User: The target is a bacterial DUF2442 domain-containing protein.

Target sequence: MFTPVKVVALDNYRLWIEYADGVKGEVDLTYLVGKGVFSLWNDYSVFEKVYIGEGGEIIWNDRVDLCPDALYLKITGKRPDEVFPTLYKGKMYA

Starting minibinder sequence: STYLRIPIFPYKPLRNSEKDDDLIVNAFMRKAGLSESDAFFVIMEMKAIPEKAKRKKYSEKVLAEKFEILRIMTGLNFMAVKDGNLIIDVD

Structure prediction before any mutation:
């Protein structure tokens, strides 16, 4: 699991995220806006209150959070098998 | 015609083959129109749900709600939670 160390809401439903390994960048979340539980972001002050949870999740409230590893992949443009070879290569029982 | 069945309850890590992951990614791209990058984002969110559920002690209702978020992310009805399993139509 990659450890986020900083998260900041930007304009236009983008996040700035920095990770302990030095990876950092923007993530565009506009495609979720207004859909289901993500309708909470219709109030932009709610979107801006994003924070890092104890498990490293990127959190807006008790109902809405995103996986830091998923966001890491979006920032780097990498495939899961490039970043999590052990997880992706975990043997399935034959 | 091809359905993947992945146990998720009680709070199990998703254990599926590399081939199953490829099928899921391809289904996300073909059926939901996601870019490869967005498909990877969604599959990682999918894999995180059981681990969060165990750590945060999600009820079954909250667990099902978190998988419903995946339907929102994809816009598709080909994923379902039934009898403690995540069911994915990959055809």
């Amino acid at each position: 699991m990659f450890t986020p160390v900083k998260v900041v809401a930007l304009d236009n439903y983008r996040l700035w995220i920095e990770y302990a390994d030095g990876v950092k960048g923007e993530v565009d979340l506009t495609y979720l806006v207004g859909k289901g539980v993500f309708s909470l972001w219709n109030d932009y002050s709610v979107f801006e209150k994003v924070y890092i949870g104890e498990g490293g999740e990127i959190i807006w409230n008790d109902r809405v959070d995103l996986c830091p590893d998923a966001l890491y992949l979006k920032i780097t443009g990498k495939r899961p098998d490039e970043v999590f070879p052990t997880l992706y290569k975990g043997k399935m029982y034959a | 015609s091809t359905y993947l069945r992945i146990p998720i309850f009680p709070y199990k890590p998703l254990r599926n083959s590399e081939k199953d992951d490829d099928l899921i990614v391809n289904a996300f791209m073909r059926k939901a129109g996601l870019s490869e990058s967005d498909a990877f984002f969604v599959i990682m969110e999918m894999k995180a749900i059981p681990e969060k559920a165990k750590r945060k002690k999600y009820s079954e209702k909250v667990l099902a709600e978190k998988f419903e978020i995946l339907r929102i992310m994809t816009g598709l009805n080909f994923m379902a939670v039934k009898d403690g399993n995540l069911i994915i139509d990959v055809d």

All structures and binding outcomes here are computed predictions, not measurements.

Binder Ala48 touches target Cys67, while Lys66 bonds to the target's Arg63 backbone and Asp65. Would you expect A48I+K66W to help engagement?

Expert: No, it should hinder engagement severely, and no reliable pose emerges. Losing the lysine's salt bridge may contribute.

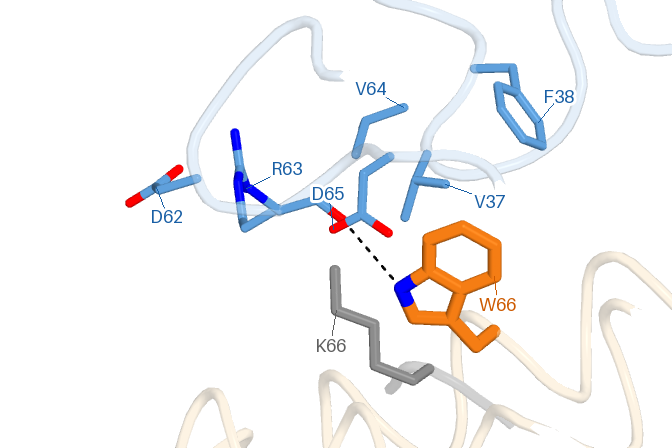
K66W is shown with the old side chain gray, the new one orange, and target residues including Arg63 and Asp65 blue. Dashes in these pictures mark polar contacts in a single prediction; the discussion ignores those that don't recur across predictions.

User: Binder Phe41 packs against target Tyr31, Leu66 and Leu71, among others, and Lys52 pairs with target Asp65. How does F41E+K52E change predicted affinity?

Expert: Predicted affinity falls sharply, with no dependable pose. Plausibly, one glutamate is costly to bury among hydrophobic residues and the other repels an acidic patch.

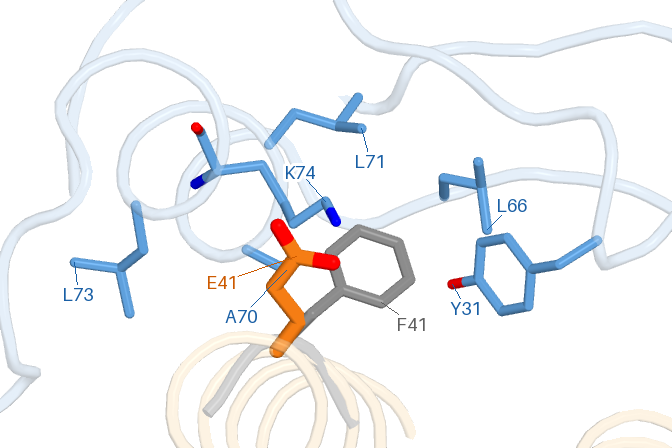
F41E is laid onto the template's pose beside target Tyr31, Leu66 and Leu71.

User: Binder Asn16 grazes target Met92, and Glu18 rests on target Tyr88. With N16I+E18V, would binding suffer?

Expert: Yes, predicted binding suffers. The binder's placement becomes uncertain, so contacts cannot say why.

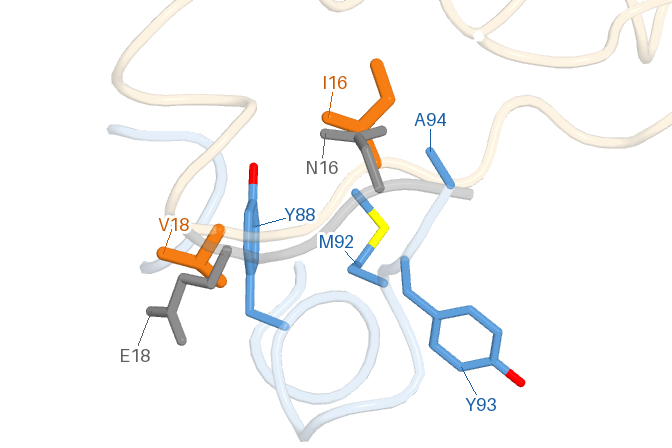
N16I+E18V appears near target Tyr88 and Met92.

User: Asp21, in the binder's first helix, touches target Tyr88, and Ala48, in the second, touches target Cys67. Would D21Y+A48R bind more weakly or more strongly than the starting template?

Expert: Much more strongly, by prediction, and it becomes the template. Tyr21 packs against target Lys91 and Tyr93, and Arg48 forms a salt bridge with target Asp69. The pose shifts, giving the second helix new packing at target Pro80, Asp81 and Leu87 while its salt bridges to target Lys74 and Arg79 disappear. The broader aromatic surface, the new charge pair and the repositioning could each contribute.

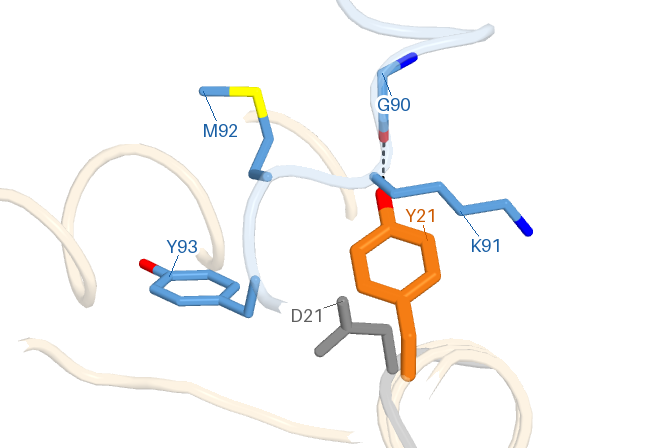
D21Y is shown near target Lys91 and Tyr93, with the old binder laid onto the new pose.

User: Binder Tyr21 has those contacts, Phe40 touches target Leu87 and Tyr88, Phe41 now sits among target Ala70, Leu73, Pro80 and Phe84, and Lys66 pairs with target Asp65. What happens to binding with Y21W+F40V+F41I+K66R?

Expert: Modelled binding decreases greatly, leaving no trustworthy pose. Smaller, branched side chains may fail to cover the hydrophobic surface beneath the two phenylalanines.

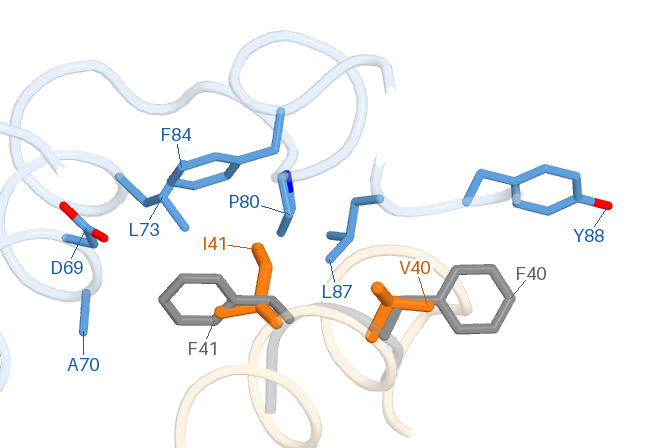
F40V+F41I is laid onto the template's pose near target Leu73, Phe84 and Leu87.

User: Binder Asp38 touches target Pro80, and Phe40 touches target Leu87 and Tyr88. Lys56 and Glu65 pair with target Glu54 and Arg63, respectively. Should D38S+F40N+K56L+E65Y help engagement?

Expert: No, it is expected to hinder engagement badly. No clear pose results, but removing an aromatic ring and the charges behind those salt bridges is a plausible cause.

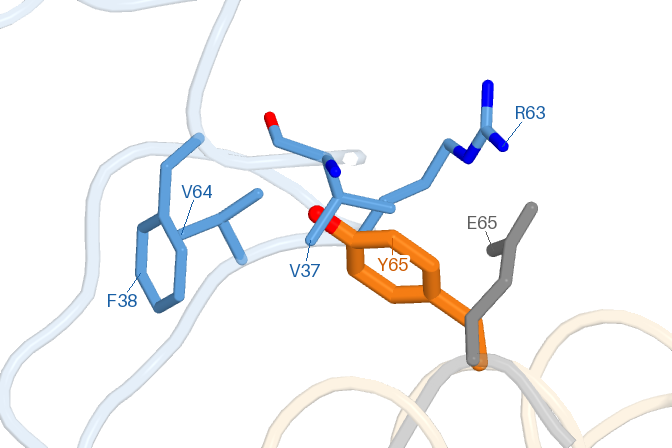
E65Y is laid onto the template's pose beside target Val37 and Arg63.

User: Binder Ser37 hydrogen-bonds to target Asp81, Lys52 and Lys66 both pair with target Asp65, and Tyr58 has no stable contact. Describe the change in predicted affinity from S37E+K52N+Y58H+K66D.

Expert: Predicted affinity drops steeply, and the pose is unresolved. Removing lysines and adding acids beside the target's aspartates probably turns attraction into repulsion.

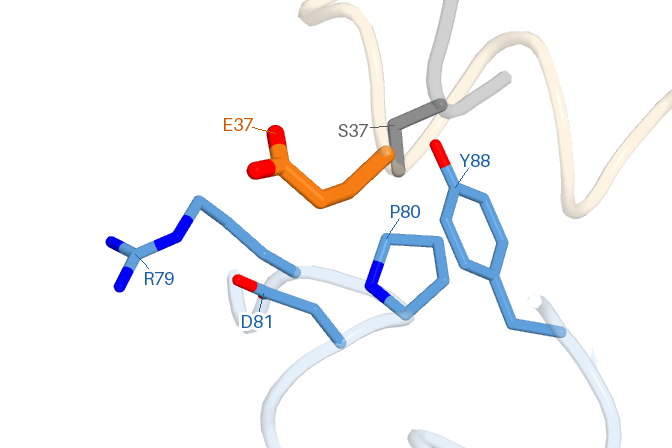
S37E appears beside target Pro80 and Asp81.

User: Binder Phe41 and Met44 both touch target Phe84, Lys66 pairs with target Asp65, and Ile72 meets target Lys35 and Phe38. Would binding suffer with F41M+M44L+K66Y+I72Y?

Expert: Yes, computed binding suffers heavily, without a credible pose. Losing the Phe41 ring or the Lys66 charge could be responsible, though neither is isolated.

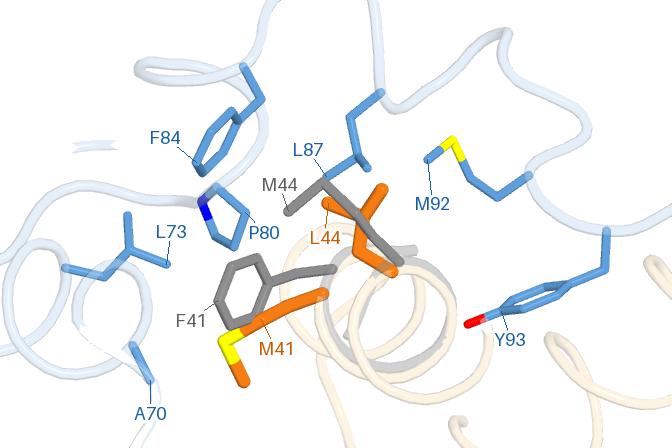
F41M+M44L is laid onto the template's pose near target Leu73, Phe84 and Leu87.

User: The binder's loop residues Asn16 and Tyr58 make no lasting contact in this template. Would N16M+Y58K bind more weakly or more strongly?

Expert: Probably neither: the predictions are roughly equal, and the template stays. Met16 only brushes target Tyr93 and Lys58 has no steady partner, which suggests both are peripheral. Elsewhere, the binder gains packing at target Met92 but loses some at target Lys91.

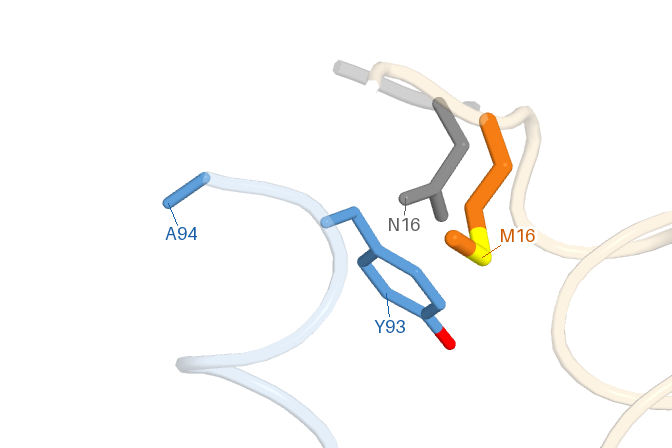
N16M is shown near target Tyr93 and Ala94.

User: Binder Ser37 lies against target Pro80 and Asp81, while Ile43 has no regular contact. What happens to binding with S37R+I43V?

Expert: Predicted binding decreases sharply, and the binder cannot be placed reliably. Arginine may be too bulky for the serine's spot.

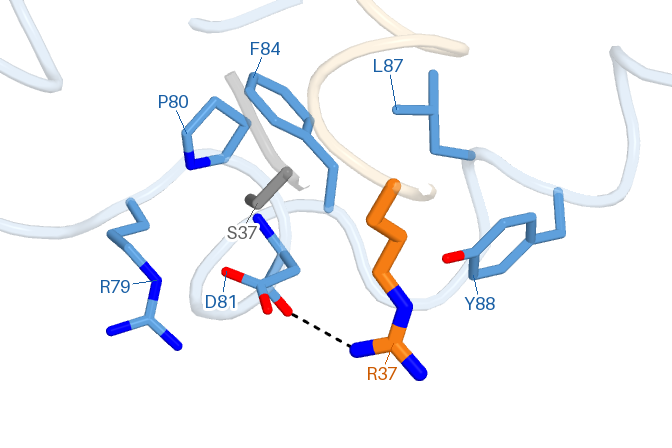
S37R appears near target Arg79, Pro80 and Asp81.

User: Binder Glu45 touches target Cys67, close to the like-charged target Asp69. Ile69, in the binder's third helix, rests on target Val37 and Phe38. Would you expect E45W+I69L to help?

Expert: No, it should greatly weaken predicted engagement, despite removing a possible repulsion. With no firm pose, tryptophan's bulk and leucine's different branching are only candidate explanations.

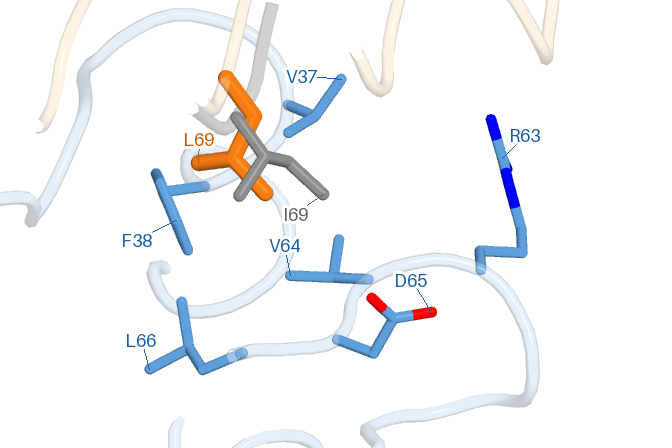
I69L is shown beside target Val37, Phe38 and Val64.

User: Binder Phe40 touches target Leu87 and Tyr88, Met44 touches target Phe84 and Leu87, Ile72 meets target Lys35 and Phe38, and Ile43 lacks a steady partner. How does predicted affinity respond to F40W+I43V+M44H+I72F?

Expert: Predicted affinity rises, and this becomes the template. Phe72 keeps the isoleucine's partners, His44 packs against target Met92, Trp40 skims target Gly90, and Val43 has no stable contact. Binder Met73 gains a backbone hydrogen bond to target Tyr31, while target Asp69 loses both its bridge to binder Arg48 and its proximity to binder Glu45. A ring at 72 may cover its patch better, but no single mutation can take the credit.

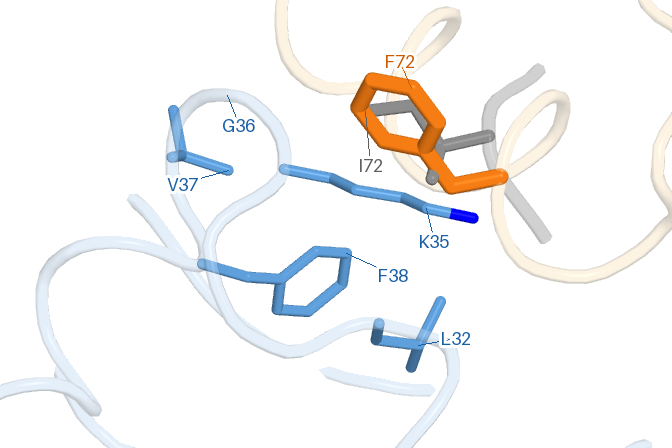
I72F appears beside target Lys35 and Phe38.

User: Binder Phe41 occupies the patch around target Leu73, Phe72 meets target Lys35 and Phe38, Met73 touches target Leu32 and Leu66, and Asp22 has no lasting contact. Would D22E+F41W+F72Q+M73L hurt binding?

Expert: Yes, modelled binding suffers severely, with no convincing pose. Tryptophan may overfill its site, and glutamine and leucine may spoil the third helix's packing.

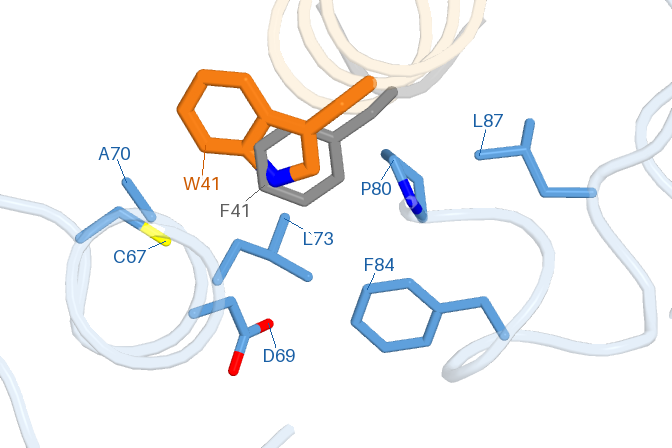
F41W is shown among target Ala70, Leu73, Pro80 and Phe84.

User: Binder Ser37 hydrogen-bonds to the backbone of target Asp81, and Phe72 covers target Lys35 and Phe38. Would S37A+F72M be weaker or stronger than the template?

Expert: Weaker, the prediction says. Both new residues keep the same packing partners, but alanine lacks the hydrogen-bonding hydroxyl. That loss, or replacing a flat ring with flexible methionine, may explain the decline.

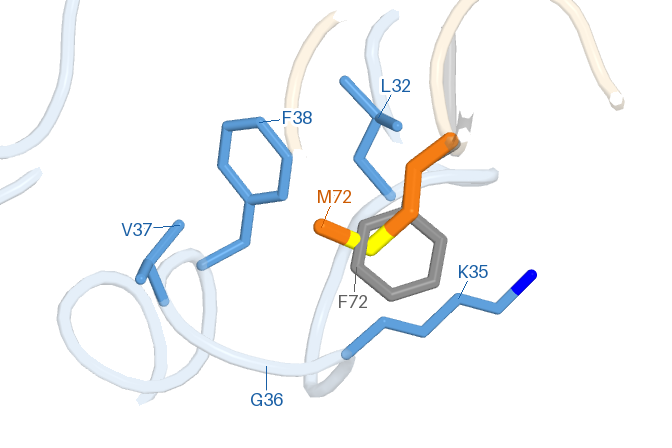
F72M appears next to target Lys35, Gly36 and Phe38.

User: Binder Lys52 pairs with target Glu57, Phe72 lies on target Lys35 and Phe38, and Glu18 and Lys47 lack steady contacts. What does E18K+K47I+K52T+F72M do to binding?

Expert: Expected binding decreases greatly, and the pose is uncertain. Losing the Lys52 salt bridge may compound the loss of the ring.

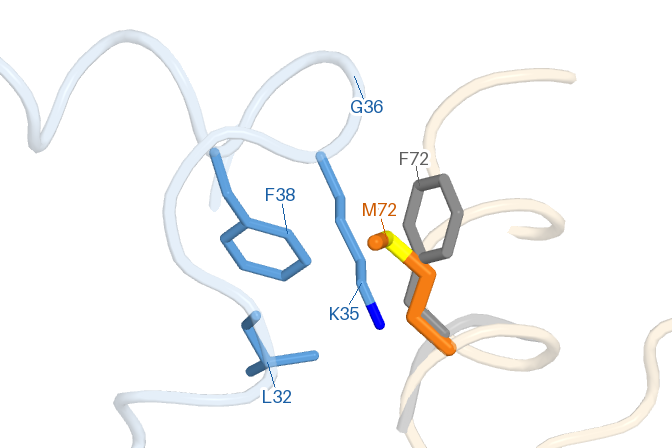
F72M is laid onto the template's pose near target Leu32, Lys35 and Phe38.

User: Binder Trp40 only skims target Gly90, and Thr74 has no stable contact. Should W40F+T74Y help engagement?

Expert: Yes, it is predicted to help, and it becomes the template. The restored Phe40 packs against target Leu87, Tyr88 and Lys89, while Tyr74 grazes target Ala70. Binder Val43 and Phe72 gain packing on target Gly90 and Gly36, respectively, and binder Glu68 bonds to the backbone of target Val37, although binder Ser37 loses its hydrogen bond. The helices may settle better against the target's loops, through either mutation or both.

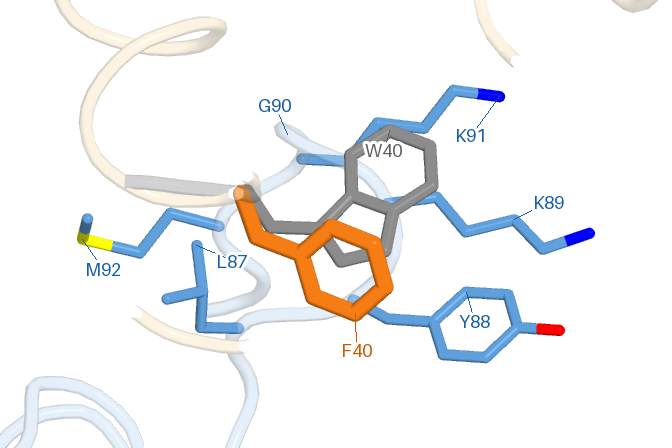
W40F is shown beside target Leu87, Tyr88 and Lys89.

User: Binder Glu45 touches target Cys67, Lys61 sits near the like-charged target Arg63, and Ile69 and Phe72 pack around target Phe38. Describe the predicted affinity change from E45R+K61E+I69Q+F72I.

Expert: Predicted affinity falls. Arg45 still touches target Cys67 and Glu61 finds no steady partner, while Gln69 loses target Val64 and Ile72 loses target Gly36. Binder Glu18 also loses a salt bridge to target Lys89. Reduced packing probably outweighs any relief from repulsion.

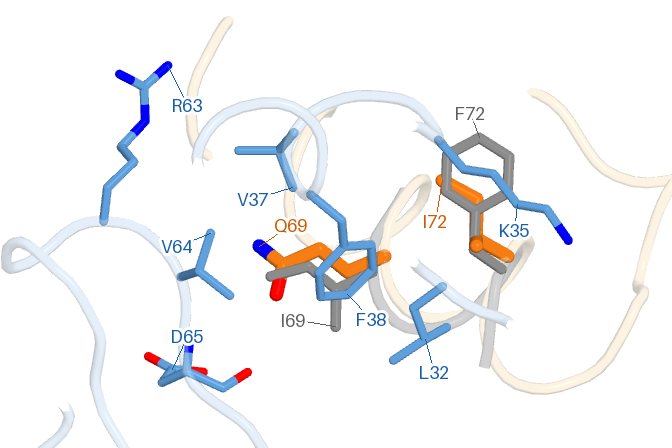
I69Q+F72I appears near target Lys35, Val37, Phe38 and Val64.

User: Binder Phe40 lies along target Leu87, Tyr88 and Lys89, and Glu65 touches target Val37 and pairs with target Arg63. Would binding suffer with F40Y+E65L?

Expert: Yes, computed binding suffers. Tyr40 loses target Tyr88, and Leu65 keeps target Val37 but cannot form the salt bridge. Binder Lys66 also loses its bond to the backbone of target Arg63, so weaker polar anchoring there is a plausible reason.

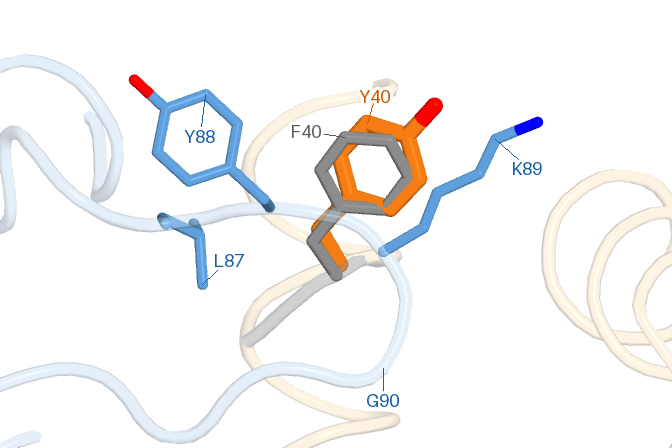
F40Y is shown next to target Leu87, Tyr88 and Lys89.

User: Binder Phe40 lies along that same loop, and Lys52 bridges target Glu57 and Asp65. Would F40W+K52R bind more weakly or more strongly than the template?

Expert: Probably neither, as predicted binding is about equal, so the template stays. Trp40 touches target Leu87 and Lys89, and Arg52 only brushes target Asp65. The contacts do not explain why losing the salt bridges costs so little, though keeping a positive charge nearby may matter.

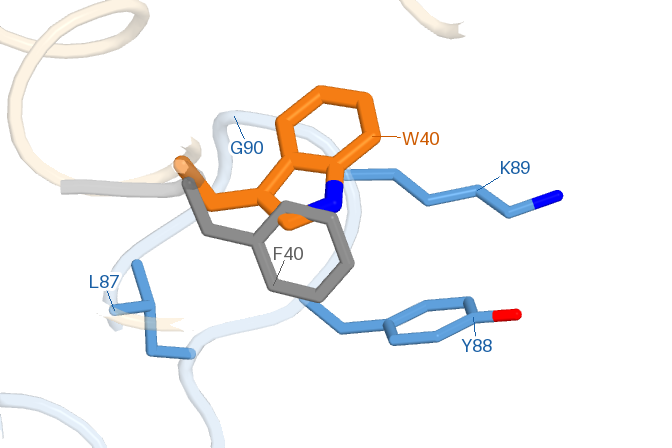
F40W appears beside target Leu87, Lys89 and Gly90.

User: Which design ranks best overall?

Expert: The template that follows W40F+T74Y does. It carries D21Y+I43V+M44H+A48R+I72F+T74Y relative to the start, is predicted to bind far better, and has a confidently modelled interface.

Its sequence: STYLRIPIFPYKPLRNSEKDYDLIVNAFMRKAGLSESDAFFVVHEMKRIPEKAKRKKYSEKVLAEKFEILRFMYGLNFMAVKDGNLIIDVD

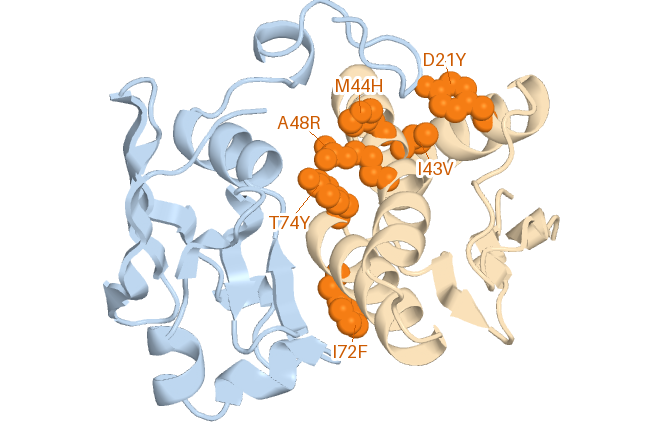
The final complex is shown with the target pale blue, the binder pale orange, and side chains that differ from the start as orange spheres.

User: What does this target want from a binder?

Expert: The predictions favor hydrophobic packing from the second and third helices, supported by complementary charges. Because mutations come in groups, each preference is an inference.

For packing, they favor Phe41 against target Leu73, Pro80 and Phe84, and Ile69, Phe72 and Met73 across the surface around target Leu32, Val37 and Phe38. The target loop from Leu87 to Met92 suits rings: Tyr21, His44, and phenylalanine at binder position 40, where tryptophan also seems tolerated.

For polar contacts, they favor Lys66 and a positive residue at 52 facing target Asp65 and Glu57, Glu65 opposite target Arg63, and a small serine at 37 beside target Pro80 and Asp81.

They disfavor variants that replace binder Phe41 or Lys66, remove the positive charge at 52 or the negative charge at 65, put long charged side chains at 37, or give up the ring at 72.